User: What is the target, and where does the binder sit on it?

Expert: It is 7,8-dihydroneopterin aldolase from Deinococcus, an enzyme of folate synthesis. A nanobody is modelled against a patch of helices and adjoining loops. All structures and binding effects here are computed, and none comes from an experiment.

User: Here is the target: MNSRVVLQGLEFFARHGVFAAETELGARFVVDAELHYPFADLNDDLSGAVNYAEAYALIAQLVTQERFDLIETLAARIARGLLAAHLPLQRVTVRVHKPAAPVAGIFRDIYAELTLDRETQSA

And the starting nanobody: QVQLVEYGGGSVQAGGYLRLSCVASGSTSPPSSMGWYRQAPGKERELVASISLGGFTNYADSVKGRFTISRDNAKNTVYLQMNSLKPEDTAVYYCAAALSSGGGRIYWGQGTQVTVSS

Structure prediction before any mutation:
Amino acid sequence: MNSRVVLQGLEFFARHGVFAAETELGARFVVDAELHYPFADLNDDLSGAVNYAEAYALIAQLVTQERFDLIETLAARIARGLLAAHLPLQRVTVRVHKPAAPVAGIFRDIYAELTLDRETQSA
Amino acid sequence: QVQLVEYGGGSVQAGGYLRLSCVASGSTSPPSSMGWYRQAPGKERELVASISLGGFTNYADSVKGRFTISRDNAKNTVYLQMNSLKPEDTAVYYCAAALSSGGGRIYWGQGTQVTVSS
Repeated sequence: MNSRVVLQGLEFFARHGVFAAETELGARFVVDAELHYPFADLNDDLSGAVNYAEAYALIAQLVTQERFDLIETLAARIARGLLAAHLPLQRVTVRVHKPAAPVAGIFRDIYAELTLDRETQSA
Repeated sequence: QVQLVEYGGGSVQAGGYLRLSCVASGSTSPPSSMGWYRQAPGKERELVASISLGGFTNYADSVKGRFTISRDNAKNTVYLQMNSLKPEDTAVYYCAAALSSGGGRIYWGQGTQVTVSS
């Protein structure tokens, strides 16, 4: 599998984190999602593609309507949700960025990344 | 545990039609997506059609325009209307469902044989 659509740099305001200040004040989070599915002859036809507007909506719902202590958990929830919502997907990679992570130091970014493959086992 | 029960398989002549249905039981909410796969002898199982919870559909190129997938979320049921059937459509057809609680794991039905004779 070597084809993907990437939703890159999706920005949200949300309250993920273990510290009370994070829950009270919130922060900016950025999500990237790589949707891996075959681009076989699509014939310029939407019915052969994964609906990335629905994928965006699911990501937005999970980031803004749920709260997690760990960005690893959020990344896993997004990856599993995308696979559950879109049967044509064979693999997803999700990155959850927390640029304002409460870490003493100077850095551009901290993120969690998860790649999850769909199992195609028969019954 | 989610169980998928399939209905509607059988034998028809080329040009005919069949309608498959599959009921997902054991869950209080509709599956996040449902669909149909098929497997012909000596071939890999392939996705034929899928439908998201919001109604967005996908079709394999080989069935586009001939097959229509739909779902009834209140009944946790997915349907496949198969028109203009060809001998190449002969396969075991499997109902498939994925739930948000299952993480993208596909739950499978037992499969139903569709045979199209020329």

How do they meet?

Expert: Numbering runs sequentially along each chain, without an antibody scheme. The binder's CDR2 lies along the target's L46 to E54. CDR1 and CDR3 meet target A84, and several binder side chains gather around target L87 and P88.

User: What happens with F56Y and S100A?

Expert: Predicted affinity rises, and this mutant becomes the running best. In CDR2, F56 rested against target L46 and N51. Tyrosine stays against N51 and hydrogen-bonds to the backbone of target L46 and A49. Position 100 in CDR3 only grazes target A84 either way. The added hydroxyl is the likelier cause, though the edits are not separated.

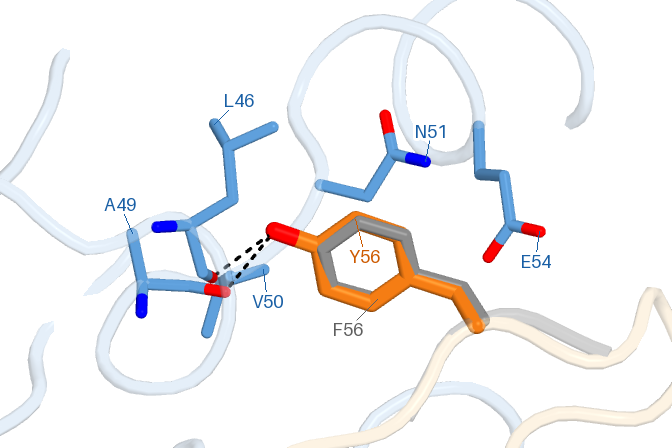
F56Y beside target L46, A49 and N51, with the old side chain gray, the new one orange and target residues blue. Each close-up shows one of several predicted models, with close polar atoms joined by dashes; the text goes by what most predictions agree on, which may be fewer bonds.

User: And S33R, S50T and Y59E on top of that?

Expert: Predicted affinity falls steeply, and no reliable binding pose emerges. Binder S33 had hydrogen-bonded to the backbone of target A84 and nestled against A85 and L87. Binder S50 also touched L87, while Y59 paired backbones with target S47. Arginine may be too large for the serine's niche, but any of the edits could be responsible.

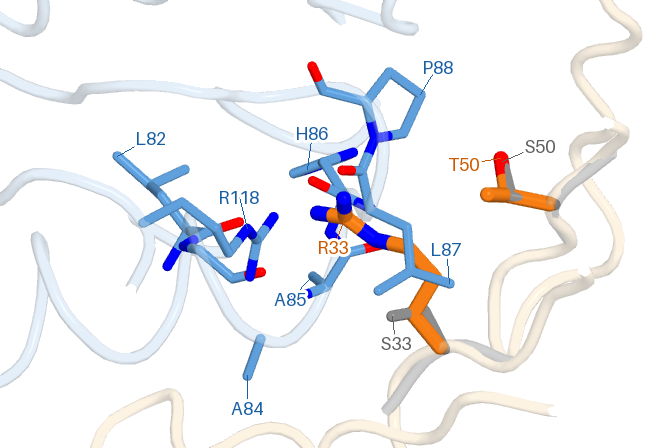
S33R and S50T laid onto the earlier pose, near target A84, A85, L87 and P88.

User: What about S33H with I106N?

Expert: Again predicted affinity falls sharply, leaving no trustworthy pose. Histidine puts a ring in the small CDR1 serine's place. In CDR3, polar asparagine replaces an isoleucine that lay against target L87 and R118. Crowding and lost hydrophobic contact are both plausible causes.

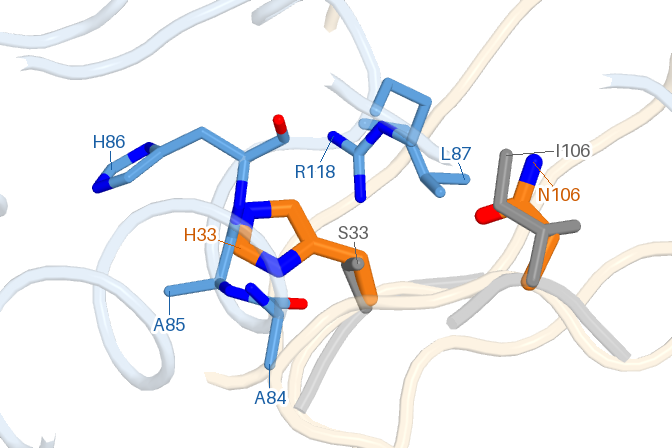
I106N and S33H laid onto the earlier pose, near target A84, L87 and R118.

User: How does a mutant with S32D, S52R and Y56L fare?

Expert: Its predicted affinity falls a long way. Binder D32 touches target A84 as serine did. R52 turns a hydrogen bond with target E54 into a salt bridge and reaches A85 and H86, while binder I106 gains a backbone bond to target E119. However, L56 touches E54 and gives up the tyrosine's contacts with target L46, A49 and N51. That loss may outweigh the gains, as might the cost of shielding new charges from water.

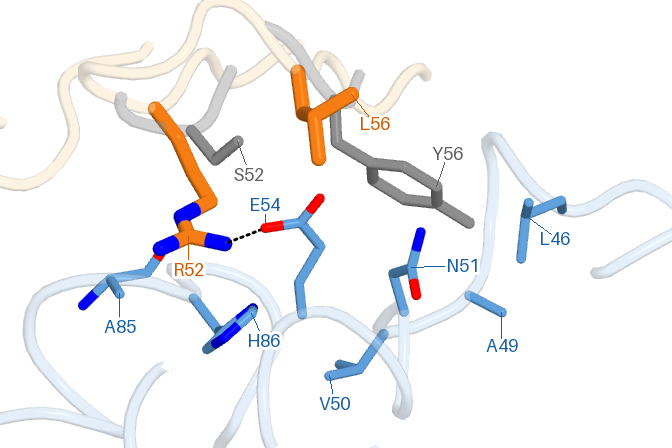
Y56L and S52R with target L46, A49, N51, E54, A85 and H86.

User: Suppose we take S50P and Y56F.

Expert: Predicted affinity falls. F56 touches target L46 and N51 but has no hydroxyl to bond with. P50, in CDR2, adds target P88 to its L87 contact. Meanwhile binder S33 loses target L87, and binder N58 loses P88 and its bond to target S47, suggesting that proline disturbs its neighbours.

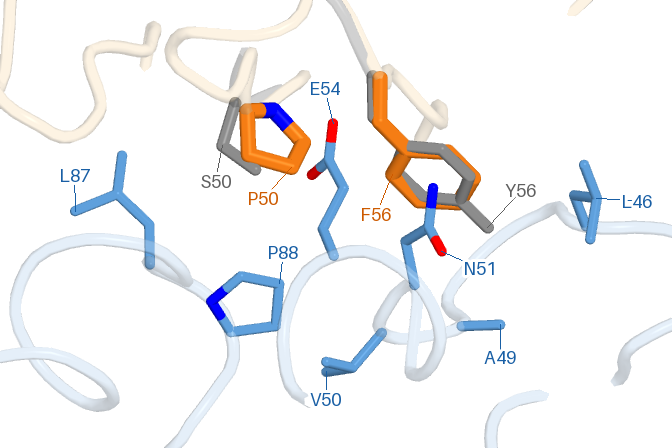
Y56F and S50P with target L46, A49, N51, L87 and P88.

User: What do S33A, A100S and R105A do?

Expert: The result is a fall in predicted affinity. Binder A33 still fits against target A85 and L87, but the hydrogen bonding to A84 disappears. In CDR3, position 100 still skims target A84, and 105 loses a faint touch with E119. The missing serine hydroxyl is the clearest suspect, though it is not isolated.

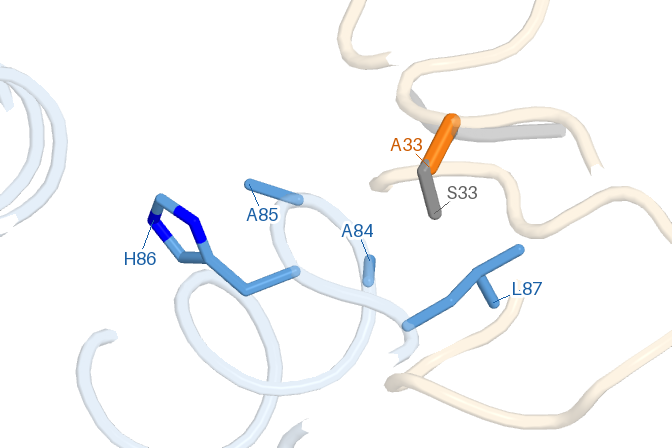
S33A beside target A84, A85, H86 and L87.

User: And S50F alone?

Expert: Predicted affinity falls heavily. Where serine touched only target L87, the ring also reaches H86 and P88. Binder Y56 picks up target E54, but binder S33 loses L87. This single edit suggests a tight space, where bulk adds contacts at the expense of overall fit.

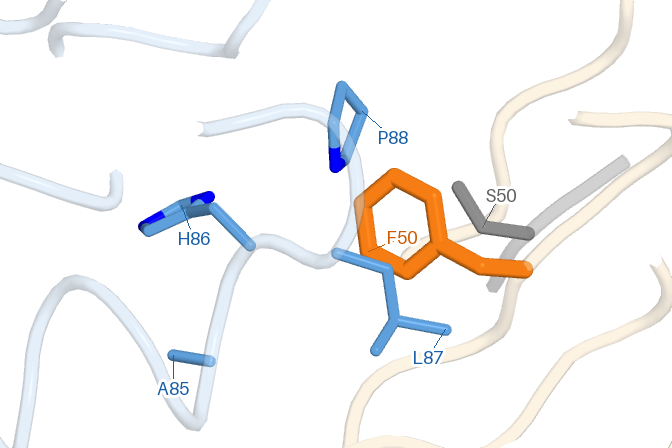
S50F beside target A85, H86, L87 and P88.

User: What if S33A is paired with Y56F?

Expert: There is a large fall in predicted affinity. Both binder residues keep nonpolar contacts, A33 with target A85 and L87, and F56 with L46 and N51. Their hydrogen bonds to the backbone of target A84, L46 and A49 are gone. Since each edit just removes a hydroxyl, at least one of those groups appears to matter greatly.

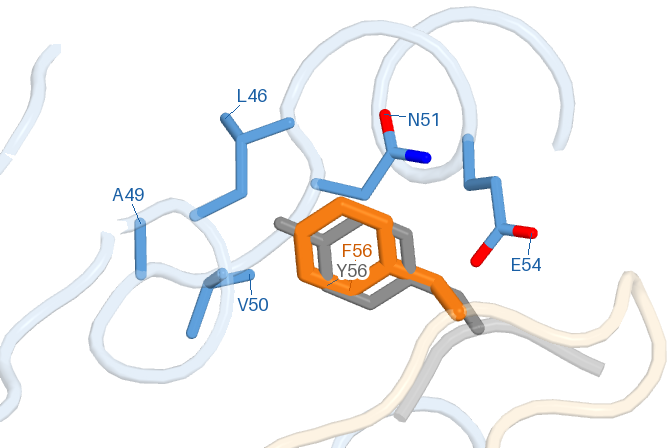
Y56F beside target L46, A49 and N51.

User: How about S32Y, S52N and L99V?

Expert: Predicted affinity falls, so the running best still carries only F56Y and S100A. Binder Y32 extends from target A84 to A85, N52 keeps the bond to target E54, and position 99 remains marginal. Binder Y56 gains contact with E54, but S33 loses its backbone-to-backbone bond with A84. The larger ring may nudge CDR1, though the contacts do not settle the cause.

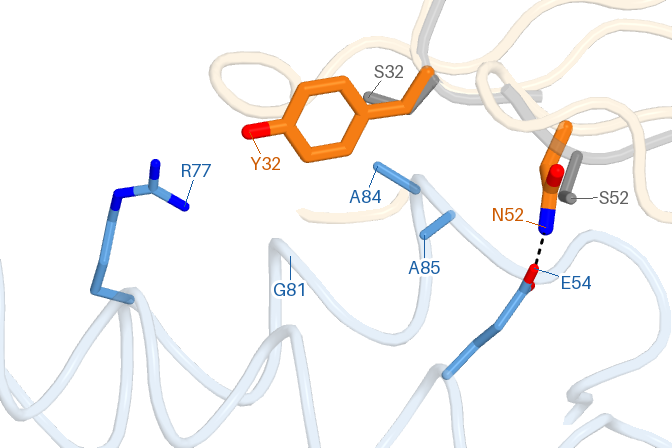
S32Y and S52N with target E54, A84 and A85.

User: What does T57P do?

Expert: Predicted affinity rises, making this the running best. Threonine and proline both merely brush target S47, so contacts do not explain it. Proline restricts the backbone and may steady CDR2 between binder Y56 and N58, which both bond to the target.

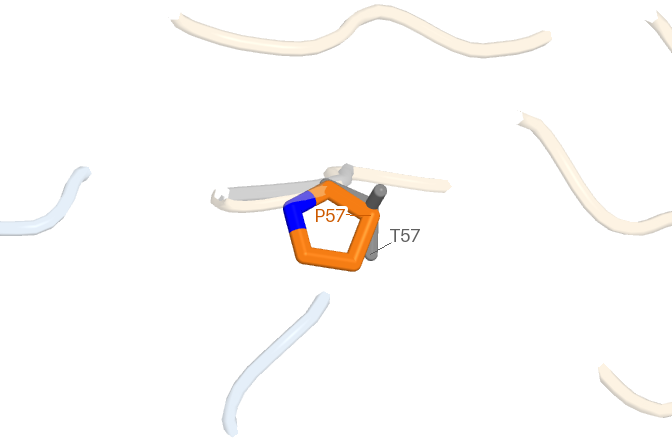
T57P, with no target residue close enough to draw.

User: And R105L, with that proline in place?

Expert: Predicted affinity is essentially unchanged, and the edit is not kept. Binder R105 has no stable contact in the running best, and leucine only skims target E119 and Q121. The positive charge seems to contribute little.

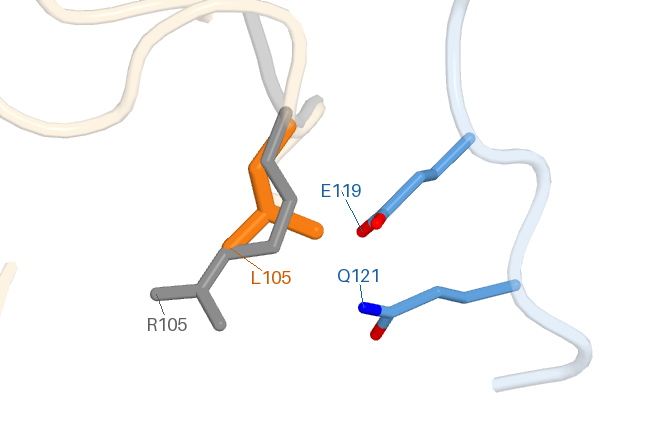
R105L near target E119 and Q121.

User: What about L99W together with R105L?

Expert: Predicted affinity holds level, so neither is carried forward. Despite its size, binder W99 only grazes target A84, as leucine did, and L105 brushes target E119. Binder S32 gains contact with target A85, without evident benefit. Both edited positions seem peripheral.

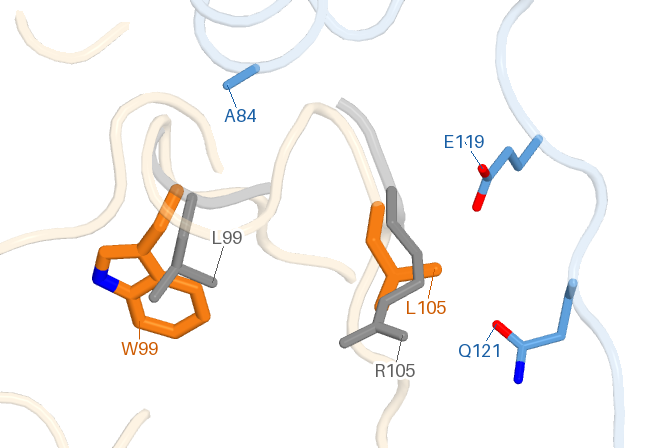
R105L and L99W with target A84, E119 and Q121.

User: What comes of Y56V, P57V and N58S?

Expert: Predicted affinity falls far below the running best. Binder V56 touches target N51 and E54 but loses L46 and A49. Binder S58 keeps the asparagine's bond to the backbone of target S47, yet gives up the bond to A49 and the close fit against S47 and P88. Position 57 stays marginal but loses proline's rigidity. The shorter side chains probably cannot span this stretch of target backbone.

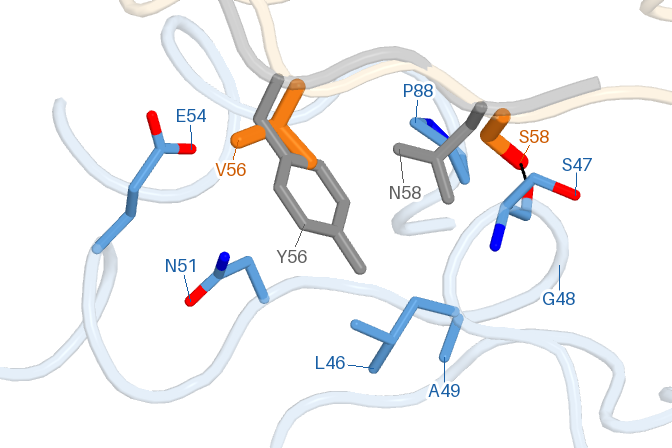
N58S and Y56V with target L46, S47, A49, N51, E54 and P88.

User: And S29F with G55L?

Expert: Predicted affinity stays about the same, and the running best stands. Neither binder position, in CDR1 and CDR2 respectively, has a lasting target contact before or after. The added hydrophobic bulk apparently finds nothing to cover.

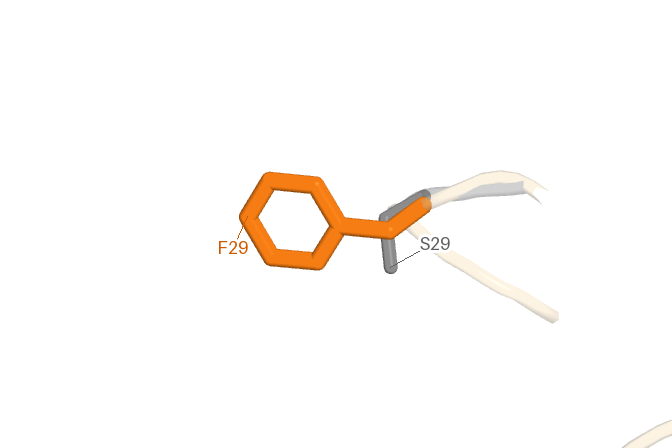
S29F, with no target residue near enough to draw.

User: How do S52T, L99W and A100V fare?

Expert: Predicted affinity rises, and all three enter the running best. Where alanine only grazed target A84, binder V100 sits against target L58 and G81 and makes a backbone hydrogen bond to R77. Binder T52 keeps the bond to target E54 and fits more closely against it, while W99 stays peripheral. Binder L47 gains target L87. In exchange, binder S32 loosens from target A84, S33 loses its backbone-to-backbone bond there, and G104 loses its bond to target R118. Since L99W did little alongside R105L, valine's nonpolar fit and threonine's extra methyl are the likelier contributors.

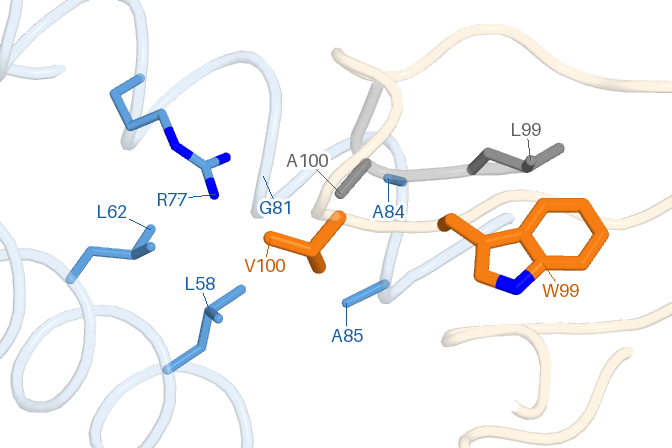
A100V and L99W with target L58, R77, G81 and A84.

User: What about S32G and G103D?

Expert: Predicted affinity shows no real change, so they are left out. Binder position 32 skims target A84 and A85 either way, and D103 only brushes target R80, forming no salt bridge. Binder S33 regains its backbone pairing with A84, and V100 trades target G81 for A85, apparently to little net effect.

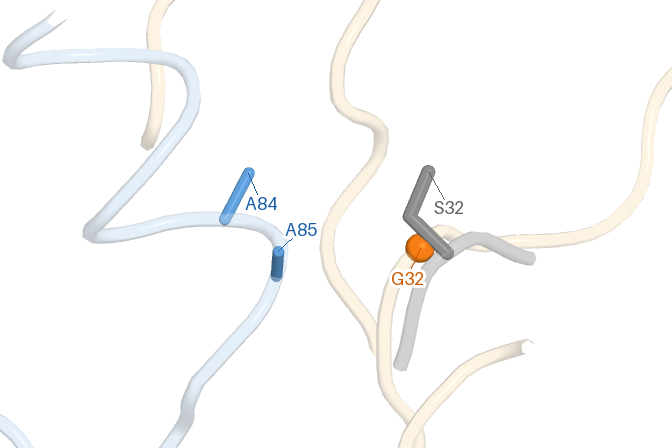
S32G beside target A84 and A85.

User: Which design is best overall?

Expert: The one carrying S52T, F56Y, T57P, L99W and S100V relative to the start. Its predicted affinity is far higher, and its interface is modelled with confidence.

Its sequence is: QVQLVEYGGGSVQAGGYLRLSCVASGSTSPPSSMGWYRQAPGKERELVASITLGGYPNYADSVKGRFTISRDNAKNTVYLQMNSLKPEDTAVYYCAAAWVSGGGRIYWGQGTQVTVSS

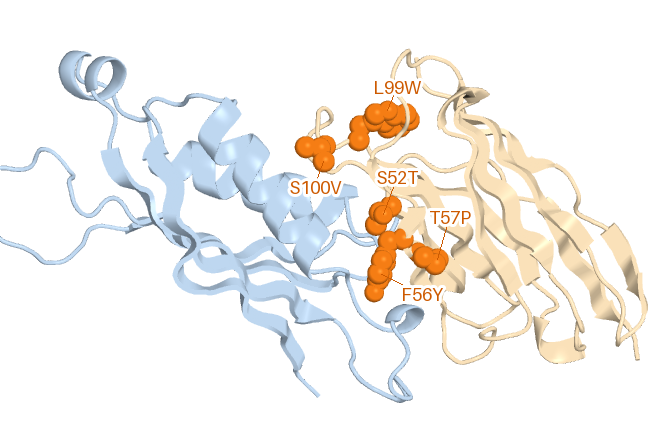
The final complex, with the target pale blue, the binder pale orange and side chains that differ from the start as orange spheres.

User: So what does this target want from a binder?

Expert: The predictions favor hydrogen bonds to its exposed backbone, supported by snug nonpolar contacts. On the binder, that means Y56 and N58 reaching target L46, S47 and A49, with Y59 pairing backbones alongside and proline at 57. It also means small, hydroxyl-bearing S33 at target A84. Around target L87 and P88, the best design keeps a small serine at binder position 50 and hydrophobic L47 and I106. Threonine at 52 suits target E54, and valine at 100 suits the helical surface at target L58 and G81, though these two were only tried together.

The predictions argue against bulk at binder position 50, and against combinations that enlarge 33, strip the hydroxyls from 33 and 56, or shorten 56 and 58. The edits tried at 29, 55, 103 and 105 offer little in the predictions, and extra contacts elsewhere are no assurance of a gain when they displace the central ones.